# Mutating a minibinder against a Bdelloidea NHL repeat protein

The target is an NHL repeat-containing protein from Bdelloidea, and the sequence used here may be a single domain of it.

Target sequence: MVEGAKQGIVVAGGQGEGNGLTQLSYPKGVVVDQLHTVYVADRGNDRIMRWPKGATQGSVIIGGNGRGEQSNQLNQPFGLSFDRHGNLYVVDCGNHRVQICNMNSNAQDLFRIDLDTI

Starting binder, 78 residues: DEDEKKTLEFLLKISKAILEKIKKDGEKSAENSKDLLEVLLAIMDQMEEISEEEKEKAKKELKEISKKVDEKLKELNQ

Folding the sequences together gives this model.
């Protein structure tokens, strides 16, 4: 379903390709929560962006600290989804891991599954 | 797209690793496993460059793994 399908309203990105707060680069996944907040895997910028309903610019909630393996970094993220408890899962494809962010706690807990640590 | 195909294979490897982790460590690693498997299915649905046939094949394989996870968790709770 296209966001704002009846009217074609842009709710995330929309200012061309780039790494600014109104821009995206090769995004690879979008989810929308119950409050109509939009979350985007901004793959080309190695970050996860968040647009609350009506926001004119996004904010970076995960990554955006350069491409890398540190807990605050991503490498070509691909796809994201919420579970039934409100946790946000991000496939950090270039790092071969899944990052999990608890969006409902006072302290964000980071859990990850590396393929190499089976 | 080559990136989507690699990602699909990675998601399947994660699901298999979850099953092996549960077999090795029992219930202590199982708490979020079912939630993660459902999330992996949802992410597979977001793929647009993989043929529908390949996508459905991968989803079926993941669902079979999820069923084995369910069976193992039920066994451990007995």

The site lies largely on the target's strands, where Phe78, Leu80, Tyr89, Val91, Val98 and Ile113 offer nonpolar surface, extended by the loop residues Leu115 and Ile118. Charged target residues around it include Lys28, Arg43 and Asp83. The binder covers this site with its first two helices and a following loop.

All structures and binding effects here are model predictions, and experiments might show something different. Each variant is built on and compared with the reference, the best design up to that point.

## V39L

V39L gives a large predicted loss. In the reference, binder Val39 on helix 2 rests against target Asp83 and Tyr89, whereas the variant cannot be placed reliably on the target. Leucine is also hydrophobic but reaches farther, which suggests that space here is tight. The starting design remains the reference.

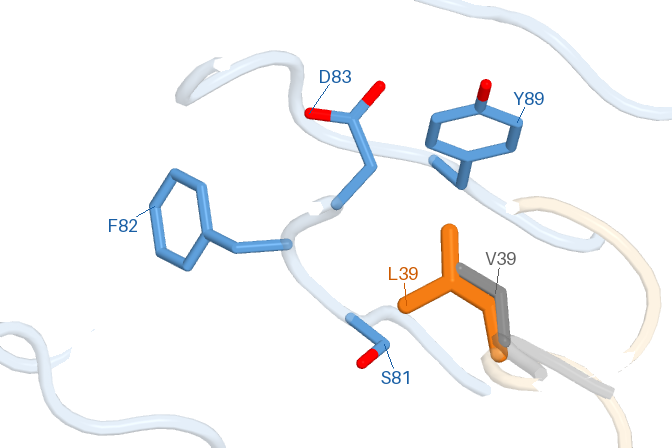
V39L near target Ser81, Phe82, Asp83 and Tyr89, with the old side chain in gray, the new one in orange and target residues in blue. Here and below, any dashes link polar atoms that lie close in one sampled model; the description keeps to bonds found in a majority of the models.

## T7F + F10Q

Computed binding goes down with T7F + F10Q, both on helix 1. Binder position 7 trades target Phe78 for Val91 and Leu115. Binder Phe10 had covered target Val91, His96, Arg97 and Leu115, but glutamine only grazes His96 and Asp116. Binder Leu11 also loses target Val91, while Ile14 picks up Ile118. Replacing a broad ring with a polar amide is a plausible cost, though the two mutations cannot be separated. Neither is kept.

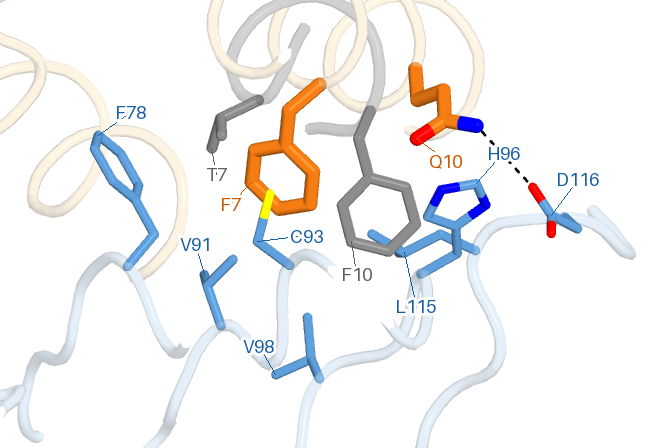
T7F + F10Q with target Phe78, Val91, His96, Leu115 and Asp116.

## L11K + L36V

The pair L11K + L36V is predicted to be strongly deleterious. Binder Leu11 on helix 1 had touched target Val91, and Leu36 on helix 2 had met Tyr89 and Ile113. The variant has no dependable bound arrangement. A charge beside nonpolar surface could be responsible, as could a shorter side chain at position 36, and both leucines stay.

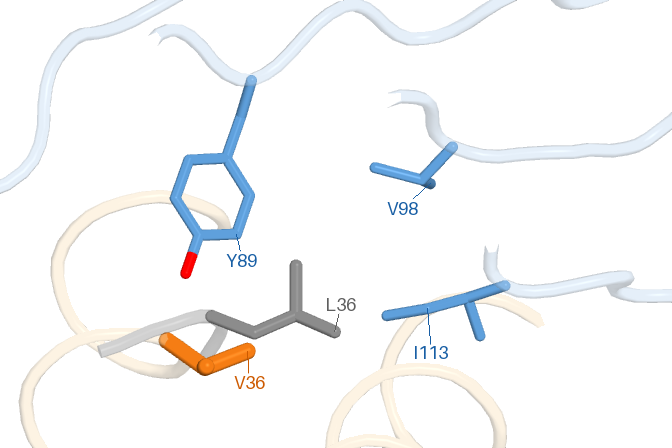
L36V beside target Tyr89, Val98 and Ile113.

## E4T

E4T is predicted to be neutral. Threonine lies against target Phe78 as the glutamate did, so this helix 1 contact apparently needs no charge. Elsewhere, binder Ile43 gains target Ser81, and Gln46 loses its hydrogen bond to the Leu80 backbone. The reference is unchanged.

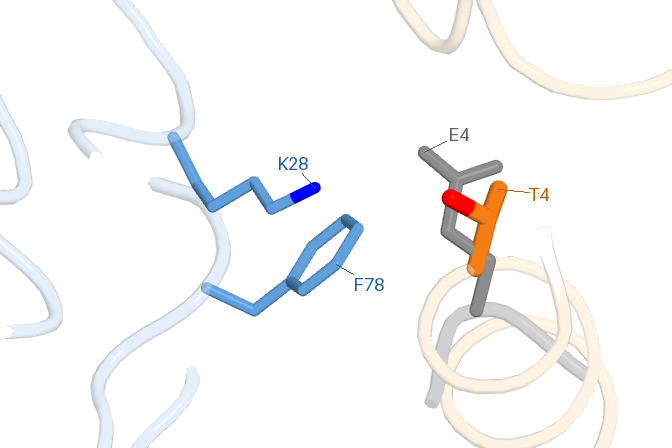
E4T near target Lys28 and Phe78.

## I14F

With I14F, computed binding goes up sharply. Binder Ile14 on helix 1 only skimmed target Val98, whereas phenylalanine engages Val98, Ile113, Leu115 and Ile118. Binder Phe10 also gains contact with Val98. The larger ring appears to fill a hydrophobic space between the target's strands and loop that isoleucine left largely empty. This variant becomes the reference.

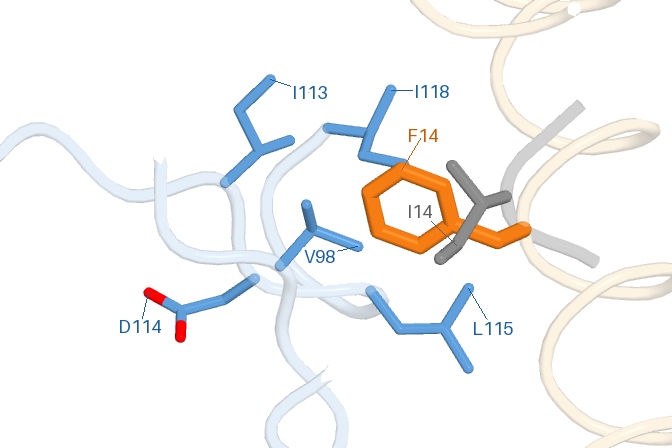
I14F among target Val98, Ile113, Asp114, Leu115 and Ile118.

## K21D + V39Y

K21D + V39Y is expected to hurt badly. Binder Lys21 on helix 1 had lain along target Ile118 and hydrogen-bonded to its backbone, while Val39 sat against Ser81, Asp83 and Tyr89. The variant's placement is too uncertain to read new contacts. Aspartate lacks lysine's reach and its donor group, and tyrosine may crowd position 39, as leucine seemed to. Either could explain the result, and both are dropped.

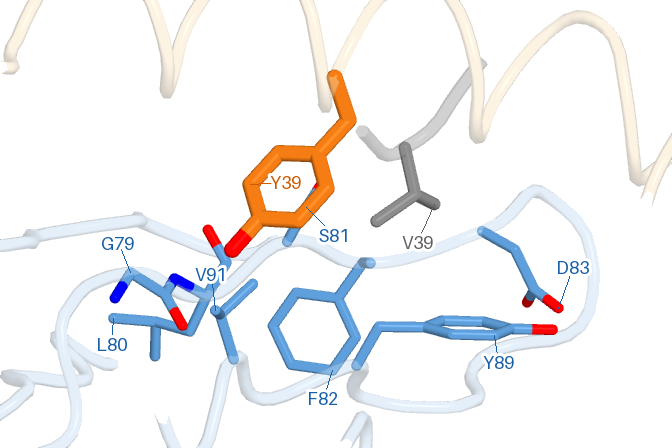
V39Y with target Leu80, Ser81, Asp83, Tyr89 and Val91.

## D3A + L36A

A predicted loss follows D3A + L36A. On helix 1, binder Asp3 gives up its salt bridge to target Arg43, which alanine hardly reaches. Ala36 still touches target Tyr89, and binder Glu4 gains a salt bridge to Lys28. The missing charge pair or the smaller hydrophobic side chain at position 36 may outweigh that gain. The reference stays.

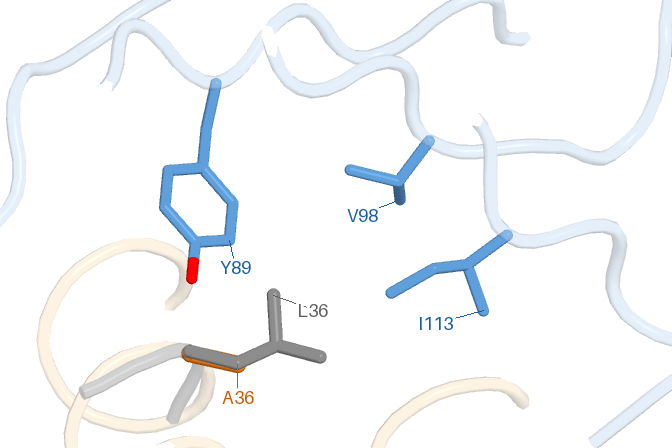
L36A beside target Tyr89, Val98 and Ile113.

## F10M

On its own, F10M is predicted to be deleterious. Binder Phe10 spans target Val91, His96, Arg97, Val98 and Leu115, while methionine meets only Cys93 and His96. Binder Phe14 gains target His96, Arg97 and Asp114 but loses Ile118. A flexible chain seems a poor substitute for the flat ring, even though both are hydrophobic. Phe10 is retained.

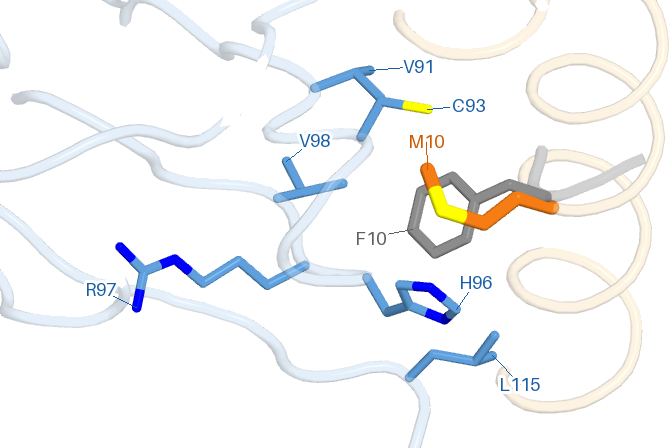
F10M with target Val91, Cys93, His96, Arg97, Val98 and Leu115.

## E4L + F10Y

Computed binding falls steeply with E4L + F10Y. Binder Leu4 keeps the contact with target Phe78. Tyr10 holds His96 and Leu115 and hydrogen-bonds to Asp116, but leaves Val91, Arg97 and Val98. The binder sits differently, losing its contacts from Asp3 to target Arg43, Thr7 to Phe78 and Phe14 to Val98. The hydroxyl may draw the ring away from nonpolar surface, although Leu4 could contribute too. Neither mutation is carried forward.

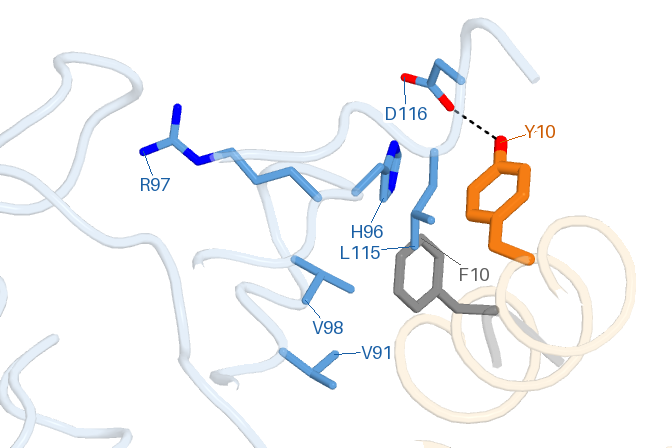
F10Y with target Val91, His96, Arg97, Val98, Leu115 and Asp116.

## A17M + E31D

A17M + E31D is predicted to be highly damaging. On helix 1, methionine keeps alanine's contact with target Ile118 and adds Leu115. Binder position 31 on helix 2 makes no lasting contact with either side chain, and Asp35 comes against target Asp83. The contacts do not clearly explain so large an effect, though crowding by methionine or aspartate's weaker helix preference might contribute. The pair is discarded.

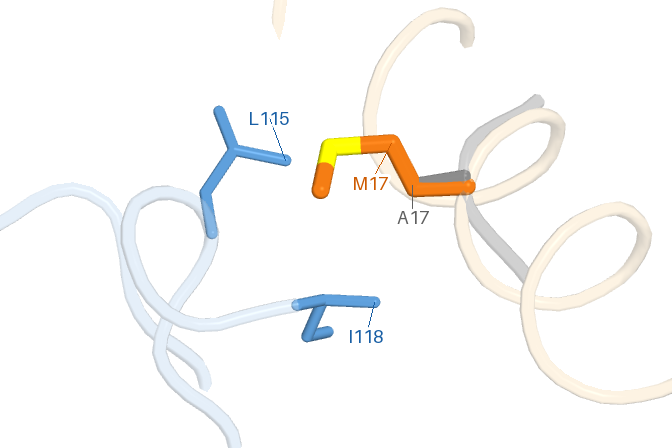
A17M next to target Leu115 and Ile118.

## I43A

I43A brings a predicted gain. Binder Ile43 on helix 2 had pressed against target Gly79, Leu80 and Val91, whereas alanine touches Phe78 and the binder settles into a new position. Binder Glu4 forms a salt bridge with target Lys28, Phe14 gains Arg97, and Phe10 exchanges Val91, Arg97 and Val98 for Cys93. Removing bulk may let the helices seat more comfortably on the strands. The reference now carries I14F + I43A.

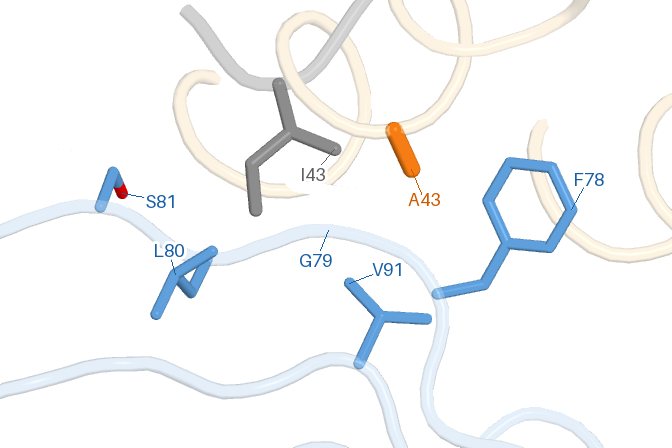
I43A over target Phe78, Gly79, Leu80, Ser81 and Val91.

## D3E

D3E is predicted to be tolerated, with no clear benefit. In the repositioned binder, Asp3 no longer holds a target partner, and the longer glutamate restores the salt bridge to Arg43. Binder Thr7 gains target Cys93 and Ala43 gains Val91, but Lys21 loses its hydrogen bond to Ile118. These changes may cancel, or a charge pair at the rim may simply be worth little. Asp3 stays.

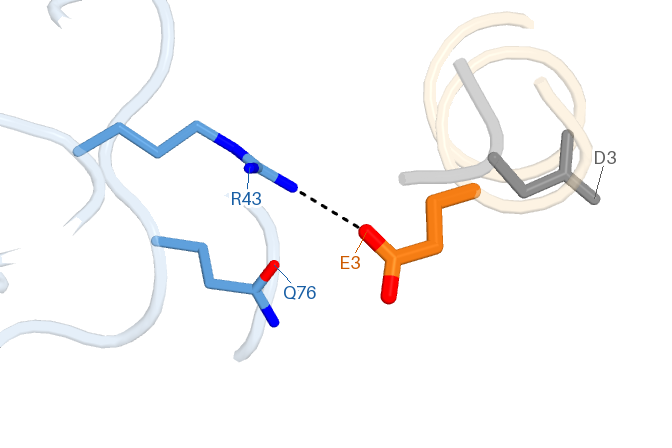
D3E near target Arg43 and Gln76.

## T7F + M47V

Computed binding drops for T7F + M47V. Binder Phe7 keeps target Phe78 and adds Gly79, Val91 and Cys93, while Val47, in the loop after helix 2, still touches Phe78. Binder Asp1 pairs with target Lys28, and Phe10 swaps Cys93 for Val91 and Arg97. On helix 2, Asn32 loses its hydrogen bond to target Tyr89 and Asp35 leaves Asp83. The bulky ring may disturb how the helices sit, but valine's share is unknown. The reference stands.

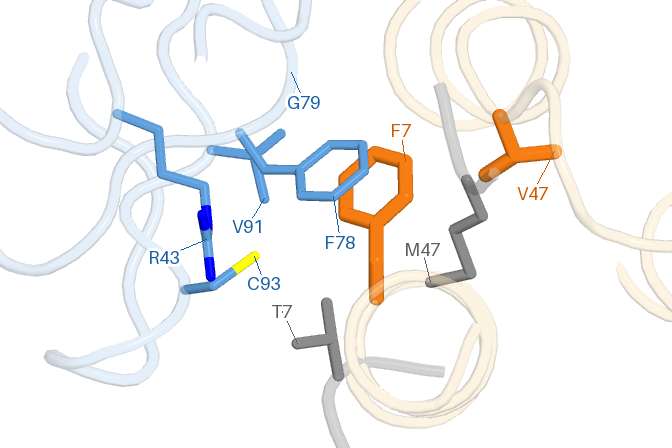
T7F + M47V with target Arg43, Phe78, Gly79, Val91 and Cys93.

## D1S + T7I

D1S + T7I is predicted to be beneficial. The binder's first residue stays clear of the target as either aspartate or serine. Ile7 keeps threonine's contact with target Phe78 and adds Cys93. Binder Gln46 gains a backbone hydrogen bond to target Lys28, while Lys21 loses its bond to Ile118. Isoleucine is branched like threonine but has a nonpolar side chain, which may suit this patch, though its effect is not isolated from D1S. Both mutations join the reference.

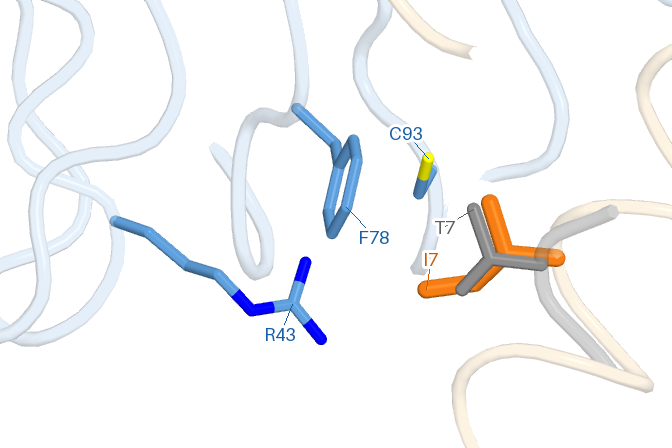
T7I with target Arg43, Phe78 and Cys93.

## M47I

M47I leaves computed binding essentially unchanged. Isoleucine takes over methionine's contact with target Phe78, while binder Glu4 loses touch with that ring. This loop position seems to accept either hydrophobic shape, and the reference keeps Met47.

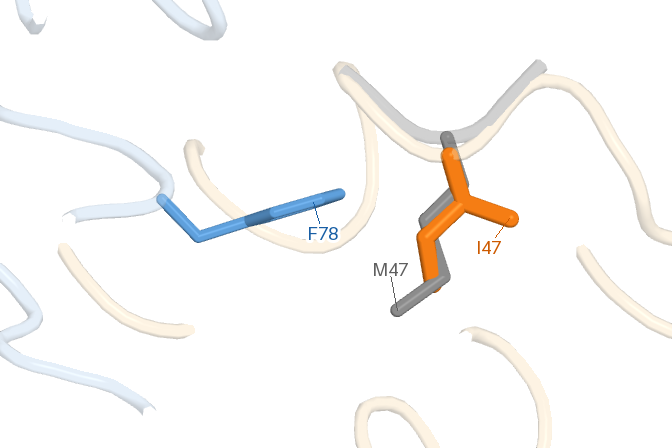
M47I against target Phe78.

## F10M + E48A

Together, F10M + E48A are expected to hurt. Methionine retains target Cys93 and His96 but loses Leu115. Binder Lys13 also leaves Leu115, and Phe14 loses Val98 and Ile113. In the loop, Ala48 cannot keep glutamate's salt bridge to target Lys28, but binder Glu49 takes it over. That substitution and the earlier F10M result point toward position 10 as the likelier cause. Neither mutation is adopted.

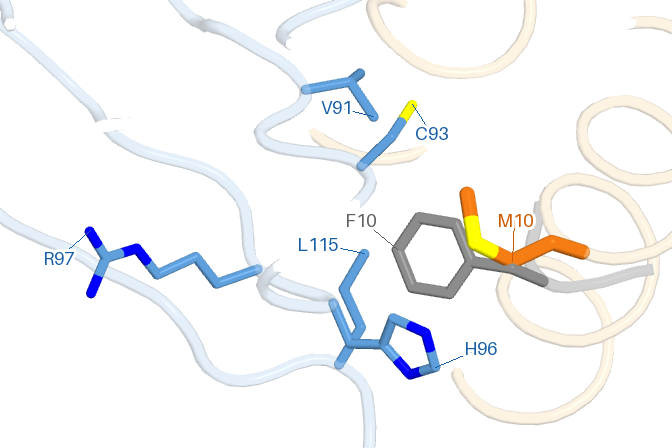
F10M with target Val91, Cys93, His96, Arg97 and Leu115.

## L36F + Q46E

A large predicted loss accompanies L36F + Q46E, both on helix 2. Binder Leu36 had nestled among target Tyr89, Val98 and Ile113. Gln46 had contacted Lys28, Gly29 and Phe78, with hydrogen bonds to Lys28 and the Gly29 backbone. No trustworthy complex emerges for the variant. Phenylalanine may be too big, and glutamate lacks the amide donor that could serve a backbone carbonyl. The reference is kept.

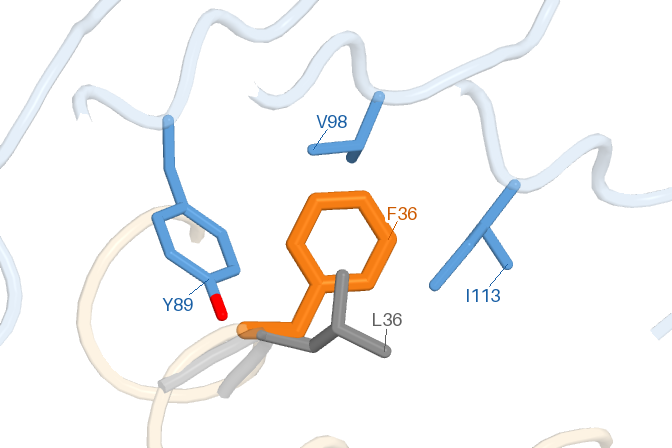
L36F with target Tyr89, Val98 and Ile113, shown with the variant laid onto the earlier design's pose.

## The resulting design

The best design overall carries D1S + T7I + I14F + I43A. It is predicted to bind far better than the starting design, and its interface is modelled with confidence.

Final sequence: SEDEKKILEFLLKFSKAILEKIKKDGEKSAENSKDLLEVLLAAMDQMEEISEEEKEKAKKELKEISKKVDEKLKELNQ

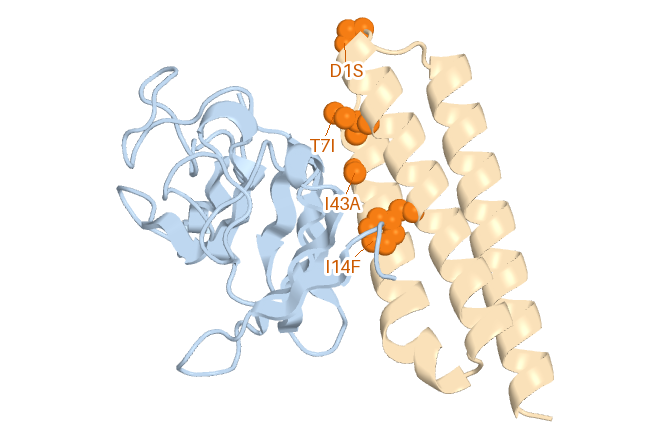
The whole final complex, with the target in pale blue, the binder in pale orange and side chains that differ from the start as orange spheres.

## What this target wants from a binder

The predictions favor phenylalanine at binder positions 10 and 14. Phe14, the clearest single predicted gain, covers the target's hydrophobic patch of Val98, Ile113, Leu115 and Ile118, while Phe10 lies over Cys93, His96 and Leu115. Methionine at position 10 lowers computed binding, as do pairs containing glutamine or tyrosine there. At position 7, beside target Phe78 and Cys93, the favored design has isoleucine, and both pairs containing phenylalanine fare worse.

On helix 2, the predictions favor modest side chains over the target's strands: alanine at position 43 near Phe78 and Val91, valine at 39 near Ser81 and Tyr89, and leucine at 36 among Tyr89, Val98 and Ile113. Extra bulk at position 39 is best avoided. Every replacement of Leu36 comes with a predicted loss, though always alongside another mutation. The same caveat applies to keeping binder Leu11, Ala17, Lys21 and Gln46.

The edges look more forgiving, since D3E, E4T and M47I are each predicted to be neutral. In the final model, acidic binder residues pair with target Lys28 and a hydrophobic residue at position 47 meets Phe78. An added salt bridge or a wider spread of contacts does not by itself raise computed binding, which appears to depend more on nonpolar side chains of the right size for each part of the site.